# Substitutions in a minibinder against a Kribbella SGNH esterase

The target was an SGNH hydrolase-type esterase domain-containing protein from Kribbella.

Target sequence: MLEPGALVLFQGDSITRGGRGPTDDPNHILGHSYPFLIAGEAGAQAPGSGWRFVNRGVSGDTVAAMASRCQRDAVDLRPAVLSILIGANDAGADRAPASHWIWDGIHPTYAGQRILADAWLDAVSSPVA

Its site centred on a hydrophobic strand, V81 to L85. Helical residues V63 to V75 flanked it on one side and G112 to V124 on the other, with loop residues W101, I102 and P108 nearby.

Starting binder, 63 residues: MKLKLEEESDSSNPAIKGVSKAEIDGVEVRIVLFELGNVKHKLVVIKNPTEEVLEEVLKYIQQ

Modelled complex:
Amino acid sequence: MLEPGALVLFQGDSITRGGRGPTDDPNHILGHSYPFLIAGEAGAQAPGSGWRFVNRGVSGDTVAAMASRCQRDAVDLRPAVLSILIGANDAGADRAPASHWIWDGIHPTYAGQRILADAWLDAVSSPVA
Amino acid sequence: MKLKLEEESDSSNPAIKGVSKAEIDGVEVRIVLFELGNVKHKLVVIKNPTEEVLEEVLKYIQQ
Repeated sequence: MLEPGALVLFQGDSITRGGRGPTDDPNHILGHSYPFLIAGEAGAQAPGSGWRFVNRGVSGDTVAAMASRCQRDAVDLRPAVLSILIGANDAGADRAPASHWIWDGIHPTYAGQRILADAWLDAVSSPVA
Repeated sequence: MKLKLEEESDSSNPAIKGVSKAEIDGVEVRIVLFELGNVKHKLVVIKNPTEEVLEEVLKYIQQ
């Protein structure tokens, strides 16, 4: 469960970056992938929460490349929640044919991004009665 | 390296294939294994991360 005002930081590669725009463009600062969908759902469901969402995905990053920047791009930001999705660029060439969920064997479709966002929300918000 | 993971119950989300969690030095780590279009993903969520725990998580991801 997220505290009010919590900083949620997304790390990873192009799947996380999702075409993220410059920091002075609030319409595009989260990109158009699962972090955007999470922020939209969380913001609609809890508008007074004060939660902040930050996307620091970098296209093409391997685990090692992300690790080399994580002090500055993750630890120093002091997030309440750090979310990592990485490894696709470590695995090499495309592994699967195009599908409804993954269009090139690596990158989720918009439908796949939604399933990813739902999985994240299930994992982070479970289980409080 | 090894994270000592405890498995949790399956989610109602059919793409989720497993959820595991651990606590290291007071830091909660949750790992969601899910499958999307025959591609498996590890989504790692770390509450209040430290440099040491993040380093362990990154080693785990590379396996």

Binder V44, I46 and N48 formed backbone hydrogen bonds with target I84, L82 and A80, respectively. Each mutant was built on the working design, the best so far, and compared with it. All structures and binding effects here were computed, not measured.

## N13->D, I16->K and K59->D

Predicted binding verdict, N13->D, I16->K and K59->D in the binder: steady. Binder loop residue 13 lost its faint target contacts, K16 gave up the isoleucine's packing on target A119, and position 59 stayed off the interface. A new salt bridge from binder K17 to target D122 may have compensated. The starting design was retained.

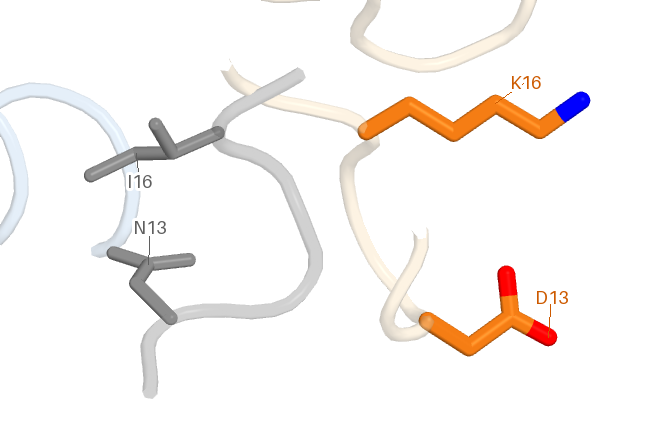
N13->D and I16->K with the old binder laid onto the new pose, old side chains gray and new ones orange; target residues would be blue, but none is close enough to be drawn. Throughout, dashed lines are the polar contacts of just the one model drawn; the text follows the consensus of the predictions, so the two can differ.

## L36->R, N48->T and L54->Y

L36->R, N48->T and L54->Y probably made no difference to binding, according to the model. Binder L36 had nestled among target W101, I102, P108, G112 and I115, whereas arginine reached only S99 and I102. Binder Y54 kept target C70 and L82, added I84 and hydrogen-bonded to Q11, perhaps offsetting that loss. T48 preserved the backbone bond. None was kept.

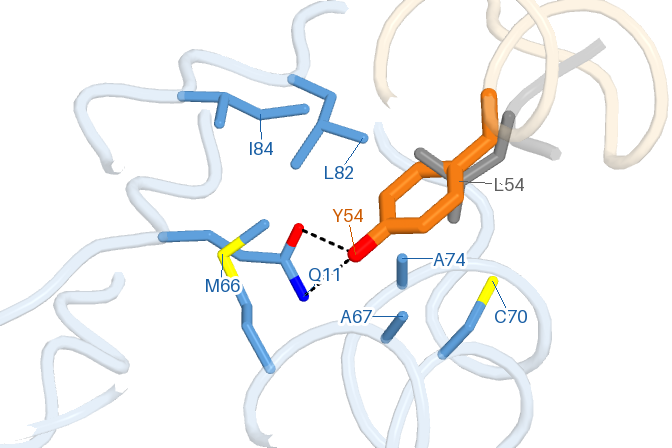
L54->Y near target Q11, C70, L82 and I84.

## I46->T and E51->D

I46->T with E51->D weakened predicted binding to the target. Binder T46 kept its backbone bond to target L82 but no longer packed against it, while helix position 51 remained marginal. A small polar side chain likely covered the hydrophobic strand poorly. The pair was discarded.

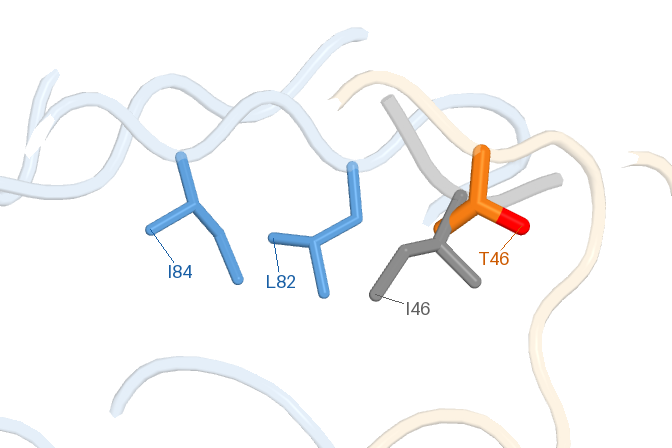
I46->T beside target L82 and I84.

## G18->A, I24->G and F34->I

Predicted binding verdict, G18->A, I24->G and F34->I in the binder: improved. Binder strand residue F34 had rested on target L116, and isoleucine touched A119 too. Binder H41 gained target L116, and binder L43 gained target A119, suggesting a closer fit to that helix. Positions 18 and 24 made no stable target contact, but no single substitution could be credited. All three entered the working design.

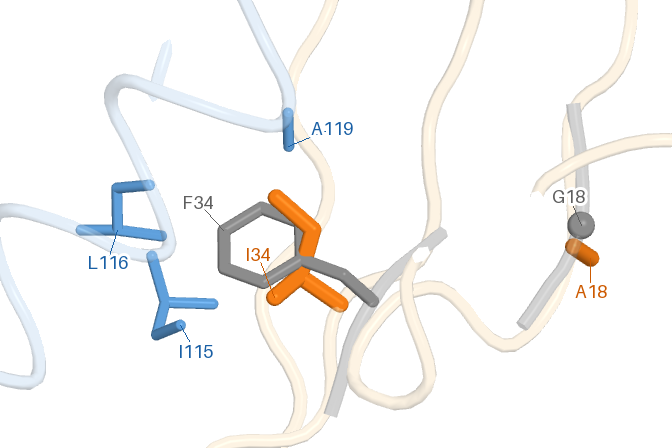
F34->I and G18->A, with target I115, L116 and A119.

## N13->I and K47->M

N13->I and K47->M were predicted to make no difference to binding. Binder I13 only grazed target I115. On the pairing strand, M47 settled against target V81 and V124, which lysine had merely brushed. Methionine suited those valines chemically, but the pair brought no net gain and was dropped.

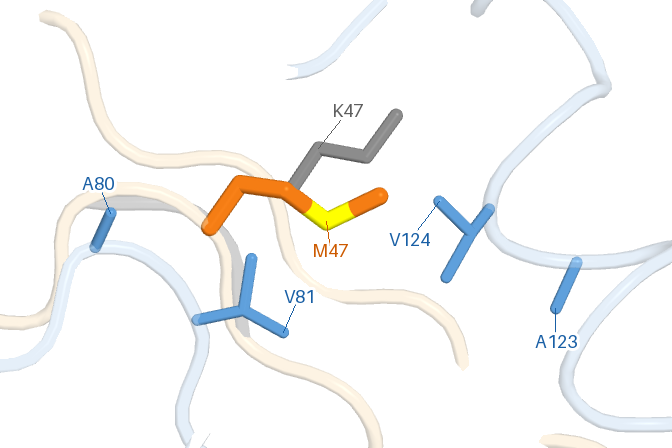
K47->M near target A80, V81 and V124.

## I46->L and P49->M

I46->L with P49->M left modelled binding unchanged. Binder L46 preserved both the backbone bond and the packing with target L82, as might be expected of a similar aliphatic residue. In the following loop, M49 added target V75 to the proline's contacts with P79 and L82. The working design stood.

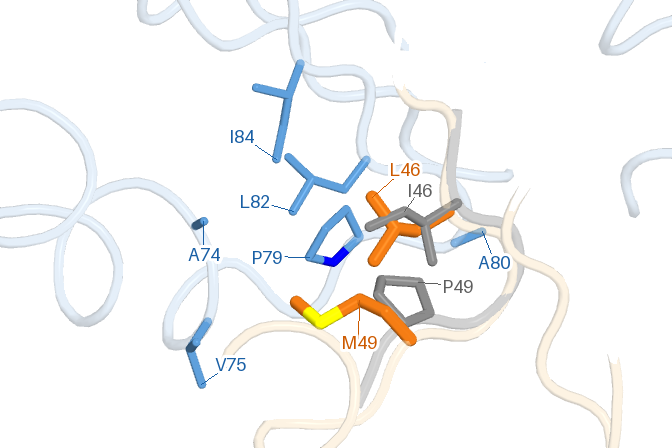
I46->L and P49->M beside target V75, P79 and L82.

## I16->L and K47->V

Predicted binding verdict, I16->L and K47->V in the binder: worsened. Binder L16 left target A119 and only skimmed D122. V47 traded light contacts with target A80, V81 and V124 for packing on the target's M1. Poorer coverage of A119 may have contributed, although the I16->K mutant had lost that contact without a net penalty. Neither was kept.

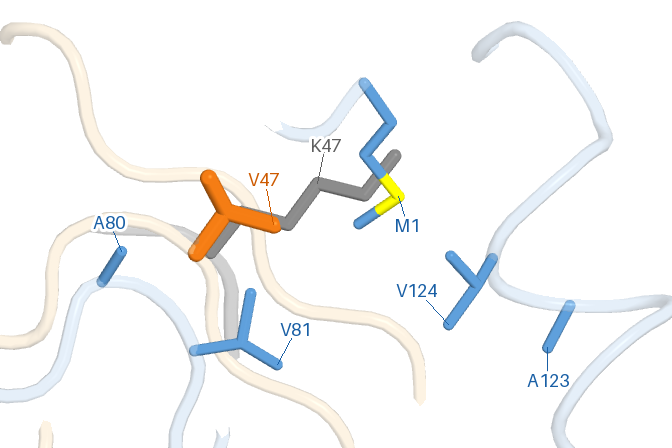
K47->V with target M1, A80, V81 and V124.

## L5->I, I34->F and L43->Q

L5->I, I34->F and L43->Q probably impaired binding, by the computed comparison. Binder position 5 stayed off the interface, and the restored F34 kept target L116 and A119. Binder Q43 still touched target W120 and hydrogen-bonded to its backbone, but lost the leucine's contacts with L85 and A119. A polar amide in this hydrophobic patch was a plausible cause, though not an isolated one. The mutant was set aside.

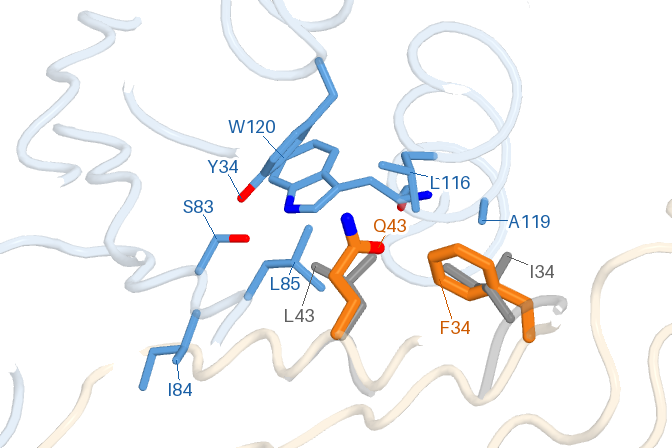
L43->Q and I34->F among target L85, L116, A119 and W120.

## K42->A and I46->Y

K42->A with I46->Y weakened binding to the target in the prediction. Binder A42 gained a backbone bond to target I86, but Y46 lost side-chain packing on target L82, as threonine had. Binder H41 and I61 also lost target L116 and I86, respectively. The ring may have fitted poorly where isoleucine and leucine both packed. Both substitutions were dropped.

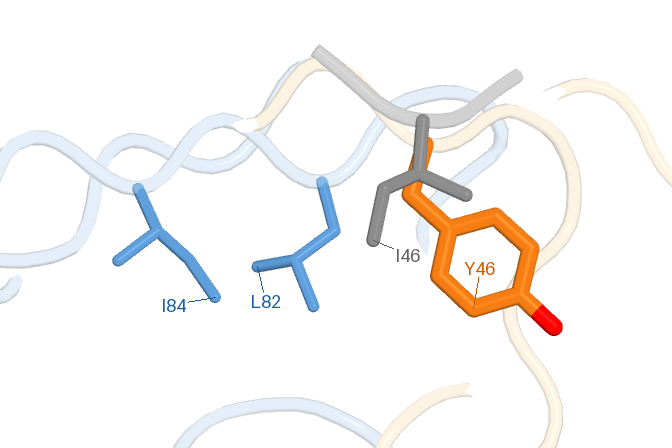
I46->Y beside target L82 and I84.

## V32->M and I61->Y

Predicted binding verdict, V32->M and I61->Y in the binder: steady. Binder M32 packed on target A119 and A123, which valine had scarcely reached. In the binder helix, Y61 kept target V63 and I86 and added packing and a hydrogen bond at I84. Binder H41 and L43 lost contacts with the target helix, possibly cancelling these gains. Neither was adopted.

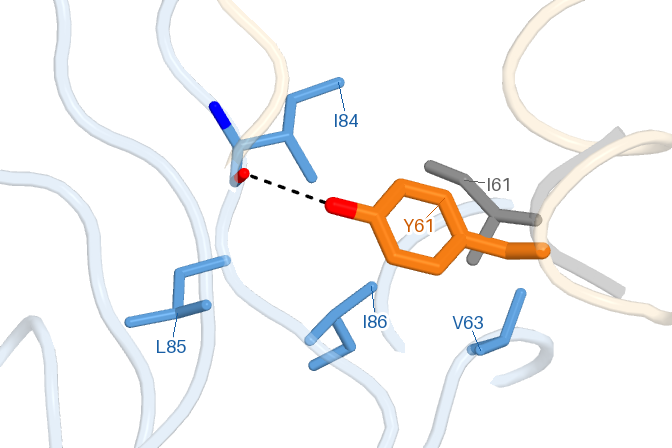
I61->Y near target V63, I84 and I86.

## A15->I, R30->Y and E55->T

A15->I, R30->Y and E55->T were expected to make no difference to binding. Binder Y30 exchanged the arginine's hydrogen bond to the backbone of target A123 for packing across both A123 and V124, apparently an even trade. Neither I15 nor T55 in the binder held a target contact. The working design stayed as it was.

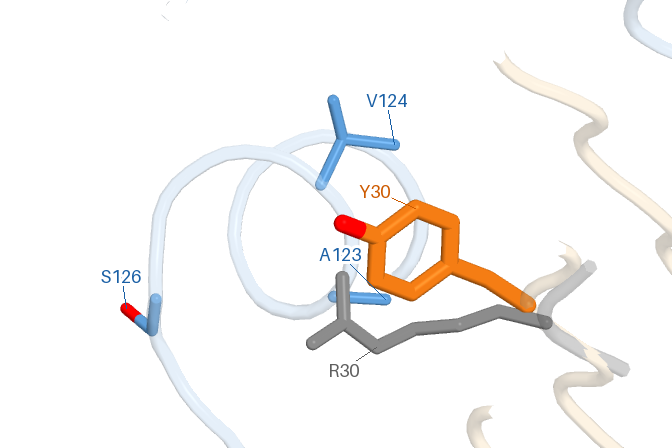
R30->Y beside target A123, V124 and S126.

## K47->Q and Q62->M

K47->Q with Q62->M left predicted binding unchanged. Binder Q47 brushed target A80, V81 and V124 just as lysine had, and M62, near the binder's end, lay on target V63 like the glutamine before it. Both positions seemed tolerant of these long side chains. The pair was not kept.

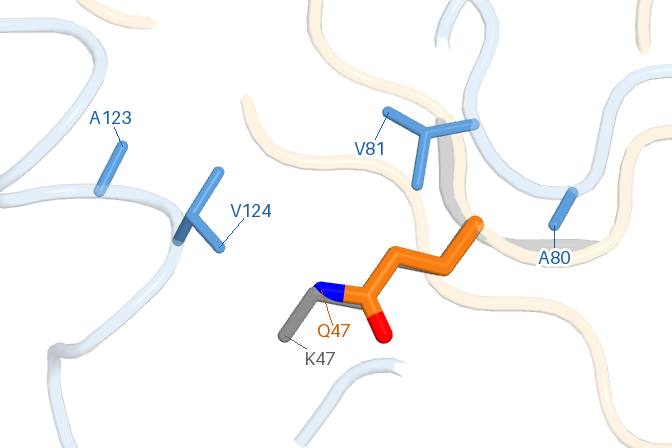
K47->Q near target A80, V81 and V124.

## N38->D and L43->F

Predicted binding verdict, N38->D and L43->F in the binder: steady. Binder loop position 38 remained clear of the target. F43 kept target L85 and W120, lost A119 and reached the target's Y34 and L116. The patch evidently had room for an aromatic ring, which preserved the hydrophobic character that glutamine had removed. The mutant was not carried forward.

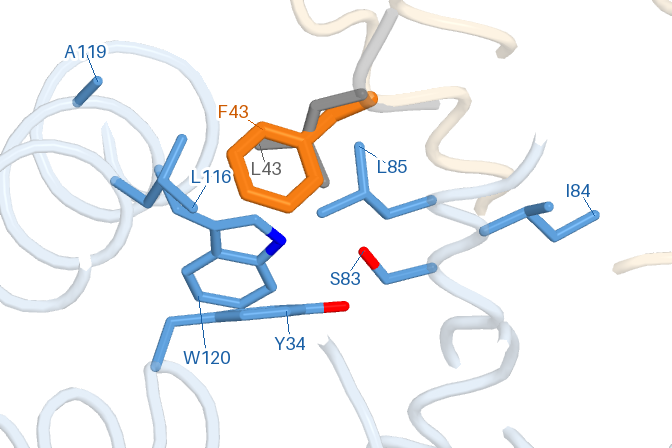
L43->F among target Y34, L85, L116 and W120.

## N13->H, R30->W and N48->A

N13->H, R30->W and N48->A probably made no difference to modelled binding. Binder H13 firmed up a faint contact with target I115 and added W101. W30 kept the hydrogen bond to target A123 and extended its packing to V124. A48 retained the bond to target A80, which used only the main chain. The added contacts gave no net benefit, and none of the three was kept.

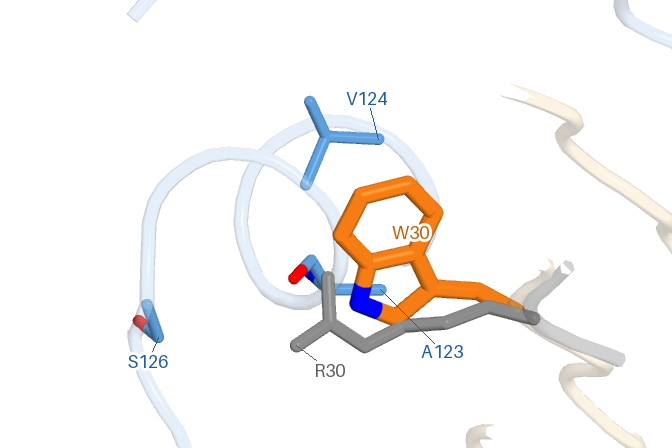
R30->W beside target A123, V124 and S126.

## N38->H, L58->P and Q62->R

N38->H, L58->P and Q62->R weakened computed binding to the target. Binder P58 touched target V63 instead of A67, R62 lost target V63, and H38 hardly reached target A96. Proline lacks a backbone amide hydrogen and may have distorted the binder helix. The mutant was discarded.

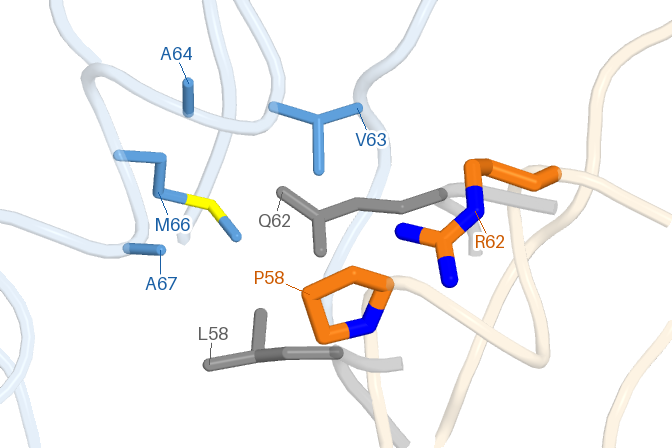
L58->P and Q62->R near target V63, A64 and A67.

## H41->V and E51->D

Predicted binding verdict, H41->V and E51->D in the binder: steady. Binder V41 kept target L85 and exchanged L116 for I86 and A88, while the shorter D51 loosened its contact with target V75. Since E51->D was tolerated here, I46->T became the likelier cause of their earlier joint decline, though compensation was possible. The working design stood.

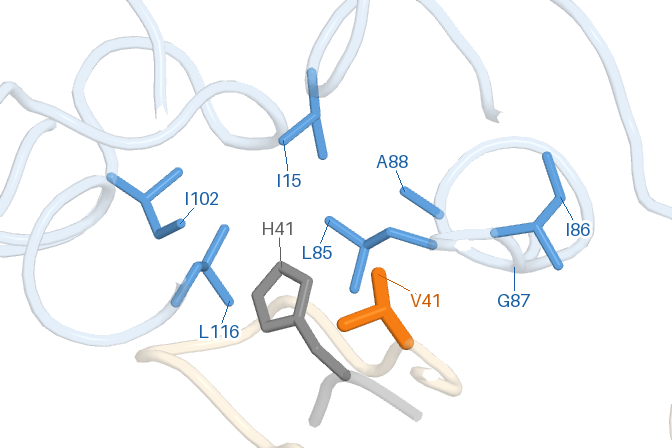
H41->V near target L85, I86, A88 and L116.

## K47->I and I61->L

K47->I and I61->L were predicted to make no difference to binding. Binder I47 only skimmed target A80, and L61 kept target V63 but lost I86. The thinner contacts carried no apparent net cost. Neither substitution was adopted from this mutant.

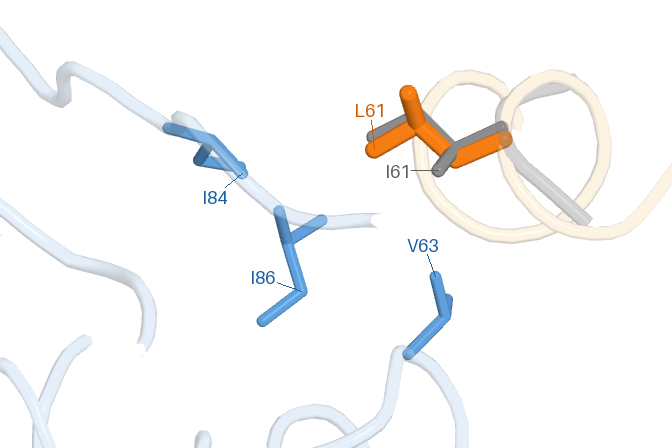
I61->L with target V63, I84 and I86.

## R30->M and L58->E

R30->M with L58->E weakened predicted binding to the target. Binder M30 still packed on target A123 but lost the hydrogen bond, without the reach to V124 that tyrosine and tryptophan had shown. Binder E58 still touched target A67, now placing a charge by a nonpolar surface. Either could have been responsible, and both were dropped.

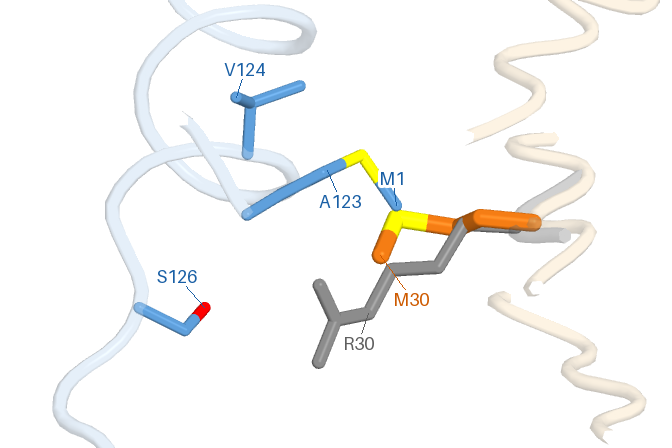
R30->M near target M1, A123 and V124.

## M1->G and I61->L

Predicted binding verdict, M1->G and I61->L in the binder: improved. Binder position 1 had no stable target contact before or after, and L61 again kept target V63 while losing I86. The contacts did not explain the gain, and I61->L had brought none when paired with K47->I. Both substitutions entered the working design.

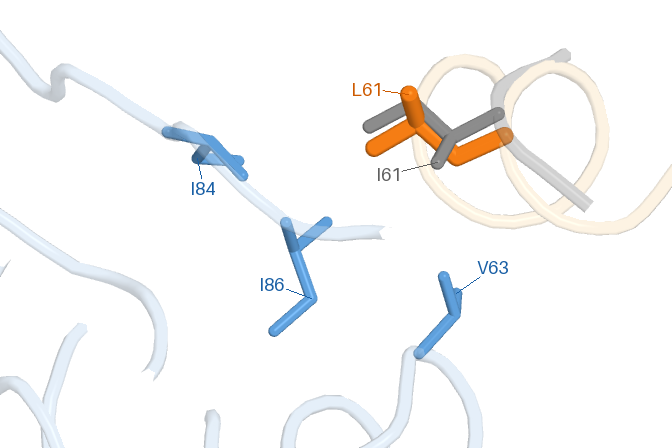
I61->L with target V63, I84 and I86.

## The resulting design

This last mutant was the best overall, carrying M1->G, G18->A, I24->G, F34->I and I61->L. It was predicted to bind better than the start, and its interface was modelled with confidence.

Final binder: GKLKLEEESDSSNPAIKAVSKAEGDGVEVRIVLIELGNVKHKLVVIKNPTEEVLEEVLKYLQQ

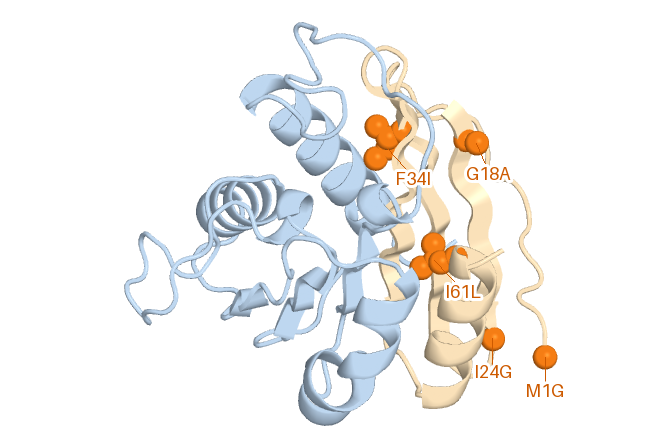
The final complex, target pale blue and binder pale orange, with side chains that differ from the start as orange spheres.

## What the target wanted from a binder

The predictions favored a binder strand paired with the target's, through backbone bonds from positions 44, 46 and 48 to target I84, L82 and A80, with hydrophobic packing on both sides. Binder position 46 suited isoleucine or leucine against target L82. Position 43 suited leucine or phenylalanine against target L85 and W120.

On one flank, the best design placed I34 on target L116 and A119, and L36 among target W101, I102, P108 and I115. Binder position 30 accepted arginine or a large aromatic at target A123. On the other flank, binder L54, L58 and L61 covered target C70, A67 and V63, respectively. Binder positions 13, 47 and 48 accepted varied side chains, and extra contacts alone often brought no predicted gain.

The predictions argued against threonine or tyrosine at binder position 46, glutamine at 43, and proline or glutamate at 58, and more tentatively against methionine at 30 and the pairing of L16 with V47. Each was tested alongside other substitutions, so these cautions remained inferences.